The target is an exosome protein from a Thorarchaeota archaeon.

Target sequence: MPKGAAMPFIERVAARAYSRATEIVDRVRAAILNLFPEDLRDHVRTNTVRTEGYGQIPIVIVNAVISGKRIAQRTFHHLIGQMSQADRDWLSVSLDRRLDERCMLFLRVDKQEAYIGNIRLAKGPDVISVRVHIREYPRCDQEKVMRFLRETVRSVRQE

Starting minibinder sequence: NKLPKPEPVKDVTDAIIAIAEHMLEFIGKKEKLHQMHAKMMKAQAKQIEKLPEAKKILKLIEKIEKAKDNKKIKKLLKELLKELEKLAKKMESQ

Here is the predicted structure of the unmutated complex.
Amino acid sequence: MPKGAAMPFIERVAARAYSRATEIVDRVRAAILNLFPEDLRDHVRTNTVRTEGYGQIPIVIVNAVISGKRIAQRTFHHLIGQMSQADRDWLSVSLDRRLDERCMLFLRVDKQEAYIGNIRLAKGPDVISVRVHIREYPRCDQEKVMRFLRETVRSVRQE
Amino acid sequence: NKLPKPEPVKDVTDAIIAIAEHMLEFIGKKEKLHQMHAKMMKAQAKQIEKLPEAKKILKLIEKIEKAKDNKKIKKLLKELLKELEKLAKKMESQ
Repeated sequence: MPKGAAMPFIERVAARAYSRATEIVDRVRAAILNLFPEDLRDHVRTNTVRTEGYGQIPIVIVNAVISGKRIAQRTFHHLIGQMSQADRDWLSVSLDRRLDERCMLFLRVDKQEAYIGNIRLAKGPDVISVRVHIREYPRCDQEKVMRFLRETVRSVRQE
Repeated sequence: NKLPKPEPVKDVTDAIIAIAEHMLEFIGKKEKLHQMHAKMMKAQAKQIEKLPEAKKILKLIEKIEKAKDNKKIKKLLKELLKELEKLAKKMESQ
């Protein structure tokens, strides 16, 4: 194995959700935080973006991000480990549809299931958008990152 | 340049859907709100502009941005949501 070279790693996990007009923003935030391991939630940085001007009814966007190789890896492993076997199987065969040219992996998680503490891959548009940032030097080699991702998904124990 | 992967496309379509649904809920309450939100939708749609489907989506968003009649804006938003749903279904099959 090449030493210190080209081993991909998970650098960051970011989650985003739009708060619908009929939703309570704090509950959307809680749903997003349910995607992160409980013991790591102090490491999660959250922000809320509003389109609010004077007298406007805002669109509210809730963001959460965890950064750092070790804790981002644990977060990704938590997401996979909490999934049903059916979702893990679907994720495994659909990784090529989710990894873009920047080595960013896109997962769409059902927002309503997240409210109640479940991690389910979404079937519709009411989602928490999860973006997993994978670092590889000197540049994104999608084939190598795909192998890394397949091995990671296969190796994670179901929780 | 390769076409965007299906799930990144779905991520963009989800964002535009959320903004469009918000606009439908509050149309008629603020005169200038639709222009700001149309610009947000346009920025999202530009991320997928290489897709053939993005041309119609961008055109609808531009019509929404320029429209001044709430009845027309509402009709255009419904048409936009229909096109976004169609795109999302297409990405599911790829």

Every structure and binding outcome here is a computed prediction, and none has been measured.

## Step 1: K5A

K5A, in the binder's N-terminal loop, ranks higher than the starting design. Binder Lys5 rests against target Arg97, and alanine keeps that contact. In the binder's second helix, His37 now packs against target Thr51, and Met40 against target Ile59. Removing a positive charge beside an arginine may help, but the local contacts do not establish a cause. This variant becomes the template, the best design so far, on which further replacements are made and against which they are judged.

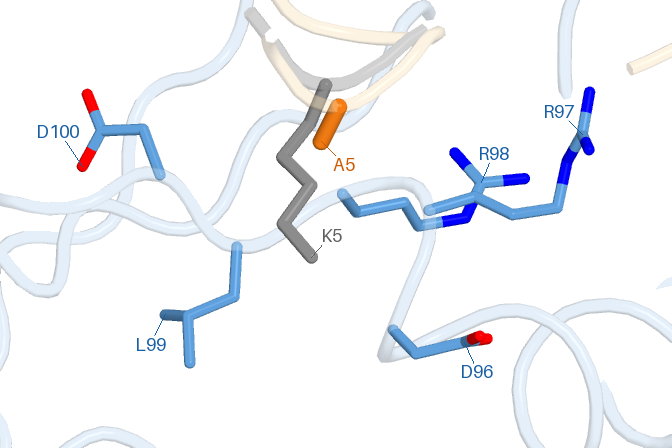
K5A near target Asp96, Arg97, Arg98, Leu99 and Asp100, with the old side chain in gray, the new one in orange and target residues in blue. These views use one predicted model apiece and draw its polar contacts as dashes; the text goes by what most predictions agree on, which may be fewer bonds.

## Step 2: K10T+Q44M

The pair K10T+Q44M is predicted to be severely damaging. In the template, Lys10 in the first helix lies against target Arg108 despite their like charges, while Gln44 in the second helix only grazes target Arg16 and Tyr18. Threonine would remove the repulsion, but also the long aliphatic stem that can lie along an arginine. The variant cannot be placed reliably on the target, and neither replacement can be blamed alone. Both are dropped.

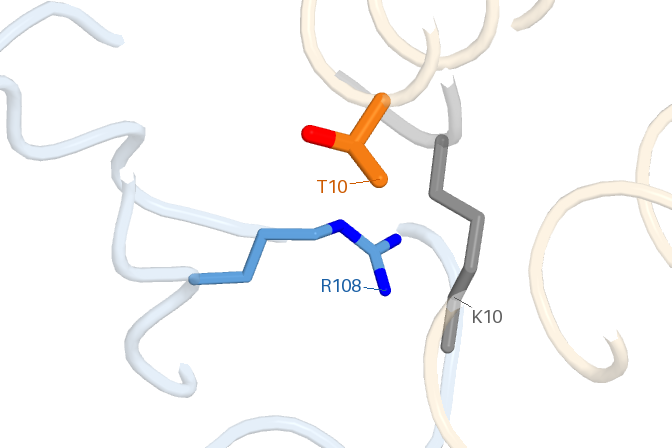
K10T on the binder, beside target Arg108.

## Step 3: F26Y

With F26Y in its first helix, the binder scores below the template. Phe26 sits against target loop residues Ala21 and Ile57, whereas tyrosine only brushes Ile57. Binder His22 gains contacts with target Ala21 and Pro58, but binder Glu7 loses a salt bridge to target Arg108. The added hydroxyl probably suits this nonpolar patch less well than a plain ring does. Phe26 stays.

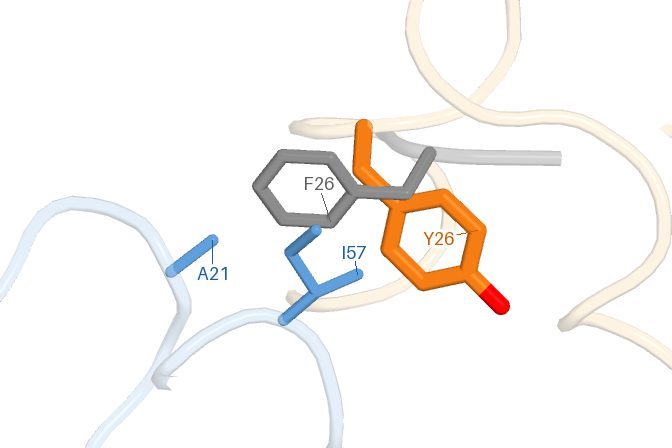
F26Y with target Ala21 and Ile57.

## Step 4: A15R+H37F

A15R+H37F ranks far lower than the template. Binder Ala15, in the first helix, lies against target Tyr18, and binder His37 both touches and hydrogen-bonds to target Thr51. Arginine needs much more room than alanine, and a phenylalanine ring cannot supply histidine's hydrogen bond. Either could account for the result, but the prediction gives no dependable bound arrangement from which to judge. Neither is kept.

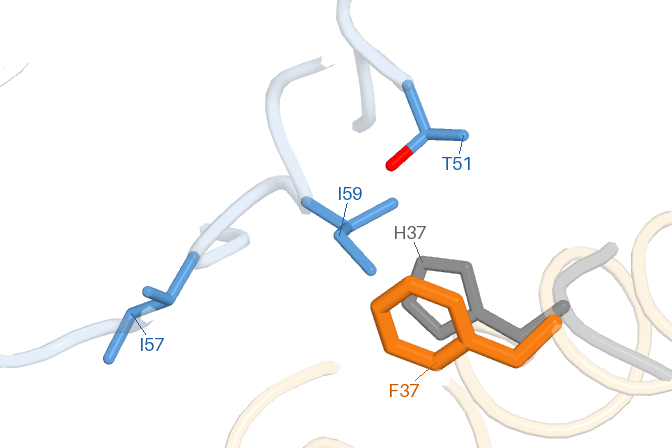
H37F near target Thr51, Ile57 and Ile59, with the variant superimposed on the template's pose.

## Step 5: D11T

On its own, D11T is predicted to be highly damaging. Binder Asp11 points from the first helix toward the target's strands, where it meets Phe106 and hydrogen-bonds to Ser129. With threonine there, the binder has no well-defined position on the target. The target's Arg108 and Arg131 are close by, so a carboxylate plausibly suits this site in a way that a neutral, branched side chain cannot. The template keeps Asp11.

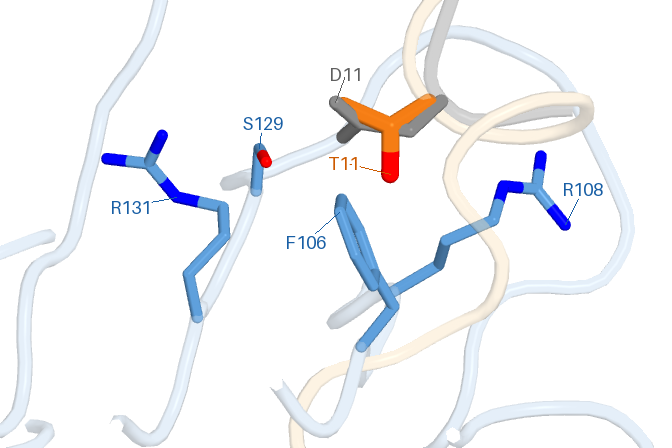
D11T overlaid on the template's pose, among target Phe106, Arg108, Ser129 and Arg131.

## Step 6: P6D

P6D, at the start of the binder's first helix, ranks lower than the template. Pro6 leans on target Arg97. Aspartate keeps that contact and adds a salt bridge and a hydrogen bond between the backbones, while neighboring binder Glu7 loses its salt bridge to target Arg108. Proline's rigidity may help position the residues that follow it, which could matter more than an added charge pair. Pro6 is retained.

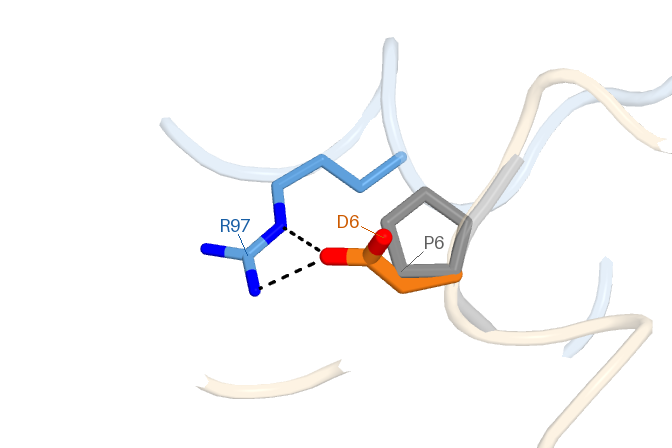
P6D next to target Arg97.

## Step 7: A15F+E92A

Together, A15F+E92A score far below the template. Binder Phe15 reaches target Arg16 as well as Tyr18. In the binder's fourth helix, Glu92 makes a backbone hydrogen bond to target Arg97, which Ala92 hardly reaches.

The first helix gains a contact between its Pro8 and target Asp100, but gives up others: binder Glu7 loses its salt bridge to target Arg98, and binder Lys10 and Asp14 stop packing against target Arg108 and Pro125, respectively. Bulk at position 15 may displace the helix, which would also fit step 4, although neither step isolates that position. The template is unchanged.

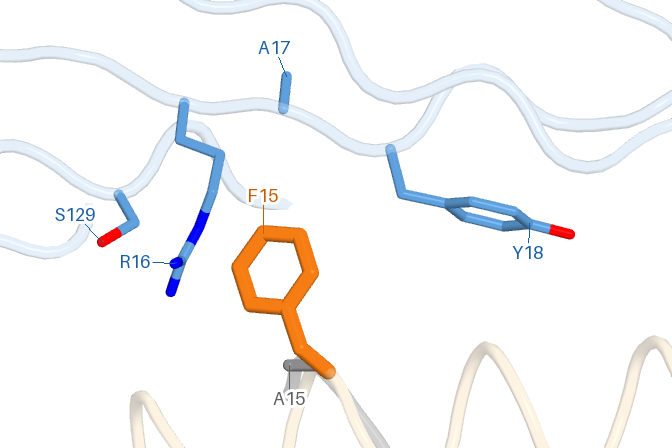
A15F alongside target Arg16, Ala17, Tyr18 and Ser129.

## Step 8: M91E

The replacement M91E, in the fourth helix, is predicted to be very damaging. Binder Met91 hydrogen-bonds to target Arg97 through its backbone, whereas Glu91 has no consistent contact with the target. Binder Ala5 and Glu7 also stop packing against that arginine, though binder Pro4 gains a backbone hydrogen bond to it. Glutamate has the same backbone atoms to offer, so the effect is probably indirect: methionine may help hold this end of the binder in shape. Met91 stays.

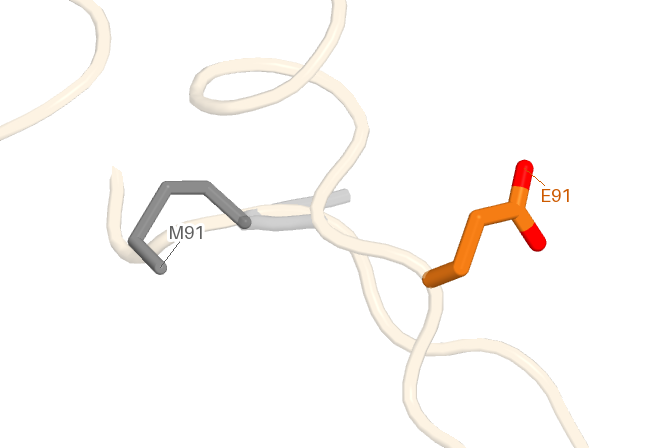
M91E, with the old binder superimposed on the new pose.

## Step 9: E92W

E92W scores below the template. The binder's new tryptophan preserves the backbone hydrogen bond to target Arg97 and spreads over target Trp90, Ser94, Arg97 and Arg98. Across the interface, however, binder His37 and Met40 lose their packing against target Thr51 and Ile59. The extra surface apparently does not make up for those losses, or for giving up a negative charge near arginines. The template keeps Glu92.

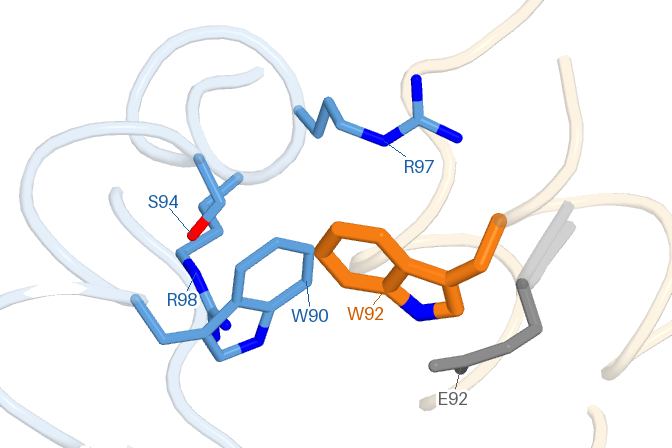
E92W with target Trp90, Ser94, Arg97 and Arg98.

## Step 10: Q44E

Q44E, in the second helix, is predicted to be advantageous. Where binder Gln44 only skims target Arg16 and Tyr18, glutamate forms a salt bridge with the arginine and a hydrogen bond with the tyrosine. The two side chains are nearly the same size, so the charge is the likely source of the gain.

Contacts with the target's loops also shift. Binder His37 and Met40 leave target Thr51, binder His22 and His37 settle against target Pro58, and His22 also meets target Ala21. The template now carries K5A+Q44E.

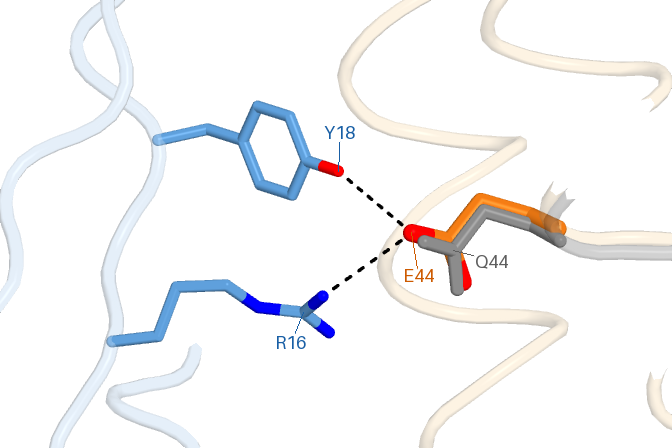
Q44E beside target Arg16 and Tyr18.

## Step 11: E7R

With E7R, the binder ranks far lower than the new template. Glu7, early in the first helix, forms salt bridges with target Arg98 and Arg108, lies against target Arg97 and Arg98, and bonds through its backbone to the backbone of Arg97. The variant yields no trustworthy model of the complex. Reversing the charge most likely turns attraction to this arginine cluster into repulsion. Glu7 is retained.

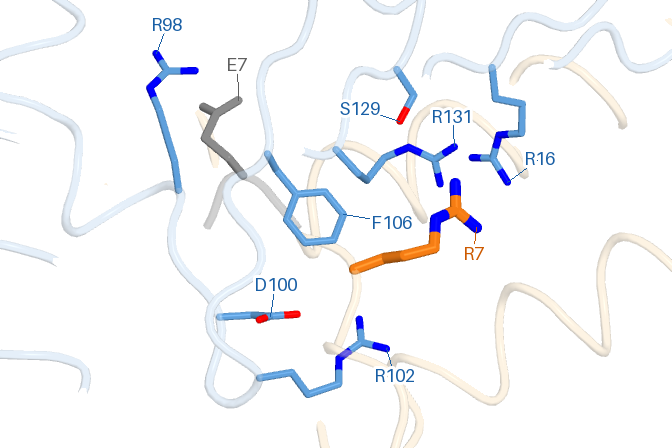
E7R placed on the template's pose, with target residues including Arg16, Arg98, Arg102, Phe106 and Arg131.

## Step 12: E7N+A18L

E7N+A18L is predicted to be damaging. Binder Asn7 keeps the backbone hydrogen bond to target Arg97 and touches target Arg97, Arg98 and Arg108, but cannot form salt bridges. Farther along the first helix, Leu18 extends alanine's contact with target Tyr18 to target Arg20 and Ile59. Binder Asp11 switches its salt bridge from target Arg16 to Arg108 and leaves target Phe106.

The drop is smaller than with E7R, as would be expected if position 7 prefers a negative charge to none, and none to a positive one. The share due to A18L is unknown, however. Neither replacement is carried forward.

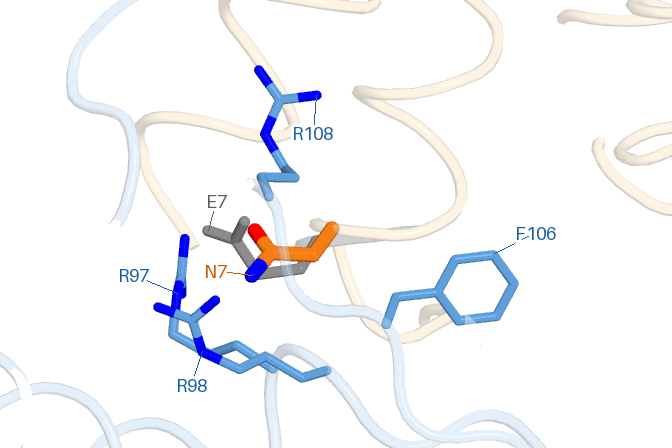
E7N among target Arg97, Arg98, Phe106 and Arg108.

## Step 13: K10W+D11N

The adjacent replacements K10W+D11N score far below the template. Binder Trp10 still lies against target Arg108, now without like-charge repulsion. Binder Asn11 keeps aspartate's contacts with target Phe106 and Ser129 but loses the salt bridge to target Arg16. Hydrogen bonds also disappear between binder Glu44 and target Tyr18, and between the backbones of binder Met91 and Glu92 and target Arg97.

Taken with D11T, this suggests that position 11 needs its charge as well as its hydrogen bond, though the tryptophan may contribute to the fall. The template stands.

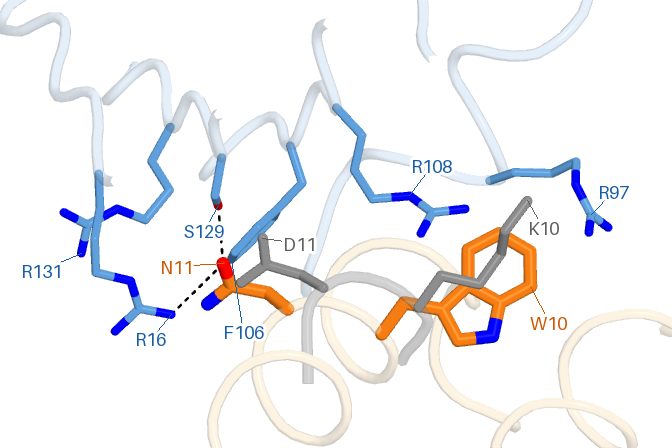
K10W+D11N with target Arg16, Arg97, Phe106, Arg108, Ser129 and Arg131.

## Step 14: A5K+K30P

A5K+K30P ranks higher than the template. The restored binder Lys5 touches target Arg97, as alanine does, and also hydrogen-bonds to the backbone of target Asp96 and Leu99, bonds absent from the starting design. Position 30, in the loop between the binder's first two helices, has no persistent target contact in either the template or the variant. Elsewhere, binder Asp11 gains a salt bridge to target Arg131, and binder Glu92 loses its backbone bond to target Arg97.

Lysine may be useful only when it reaches the target backbone, which would reconcile this result with step 1. Alternatively, proline may stiffen the connecting loop and supply the gain. The two effects cannot be separated, and both replacements enter the template.

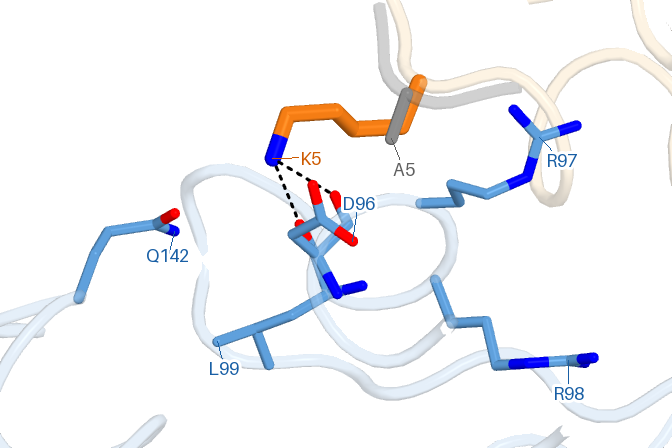
A5K near target Asp96, Arg97, Arg98, Leu99 and Gln142.

## Step 15: E25A+E62K

The combination E25A+E62K ranks lower than the template. Binder Glu25, late in the first helix, forms a salt bridge with target Arg20 and touches target Thr22, and alanine does neither. Binder His22 also loses contacts with target Arg20 and Ala21, while binder His37 and Met40 return to target Thr51. Position 62, in the binder's third helix, makes no lasting target contact with either side chain. A looser hold on the Arg20 loop is the more direct explanation, but an effect of E62K on the binder's fold or net charge is not excluded. Both are dropped.

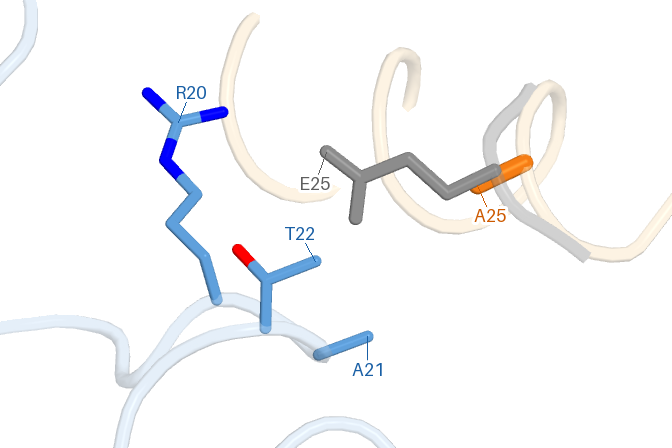
E25A beside target Arg20, Ala21 and Thr22.

## The resulting design and what the target favors

The best design overall is the template from step 14, which ranks far higher than the start and has a confidently predicted interface. Because position 5 returns to lysine, it differs from the start only by K30P+Q44E.

Final sequence: NKLPKPEPVKDVTDAIIAIAEHMLEFIGKPEKLHQMHAKMMKAEAKQIEKLPEAKKILKLIEKIEKAKDNKKIKKLLKELLKELEKLAKKMESQ

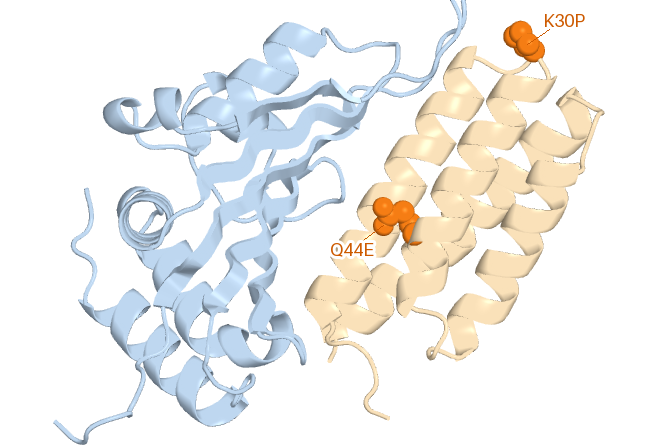
The whole final complex, with the target in pale blue, the binder in pale orange and the side chains changed by K30P+Q44E as orange spheres.

The predictions favor well-placed acidic side chains against this arginine-rich surface. Binder Glu7 pairs with target Arg98, Asp11 with target Arg16 and Arg131, and Glu44 with target Arg16, and a single replacement supports the choice of each. Binder Glu25, which meets target Arg20, is tested only in a pair, and binder Asp14, which meets target Arg108, is never varied.

Around these charges, the models favor a close nonpolar fit: phenylalanine at binder position 26 against target Ile57, and probably small residues at 15 and 18 against target Tyr18. Binder His22 and His37 add both packing and hydrogen bonds along the target's Ile59 loop. Near target Arg97, binder Pro6, Met91 and Glu92 are preferred to the alternatives tried, while binder Lys5 and Pro30 are supported as a pair.

The predictions argue against removing or reversing the charge at binder positions 7 and 11, adding a hydroxyl at 26, or placing an acid at 6 or 91 just because an arginine is near. Bulk at 15 and replacement of binder Lys10 also look risky, though that evidence comes only from paired replacements. Extra contacts at one position, as with P6D and E92W, are not enough to raise predicted binding, so each replacement is best judged by its effect on the whole interface.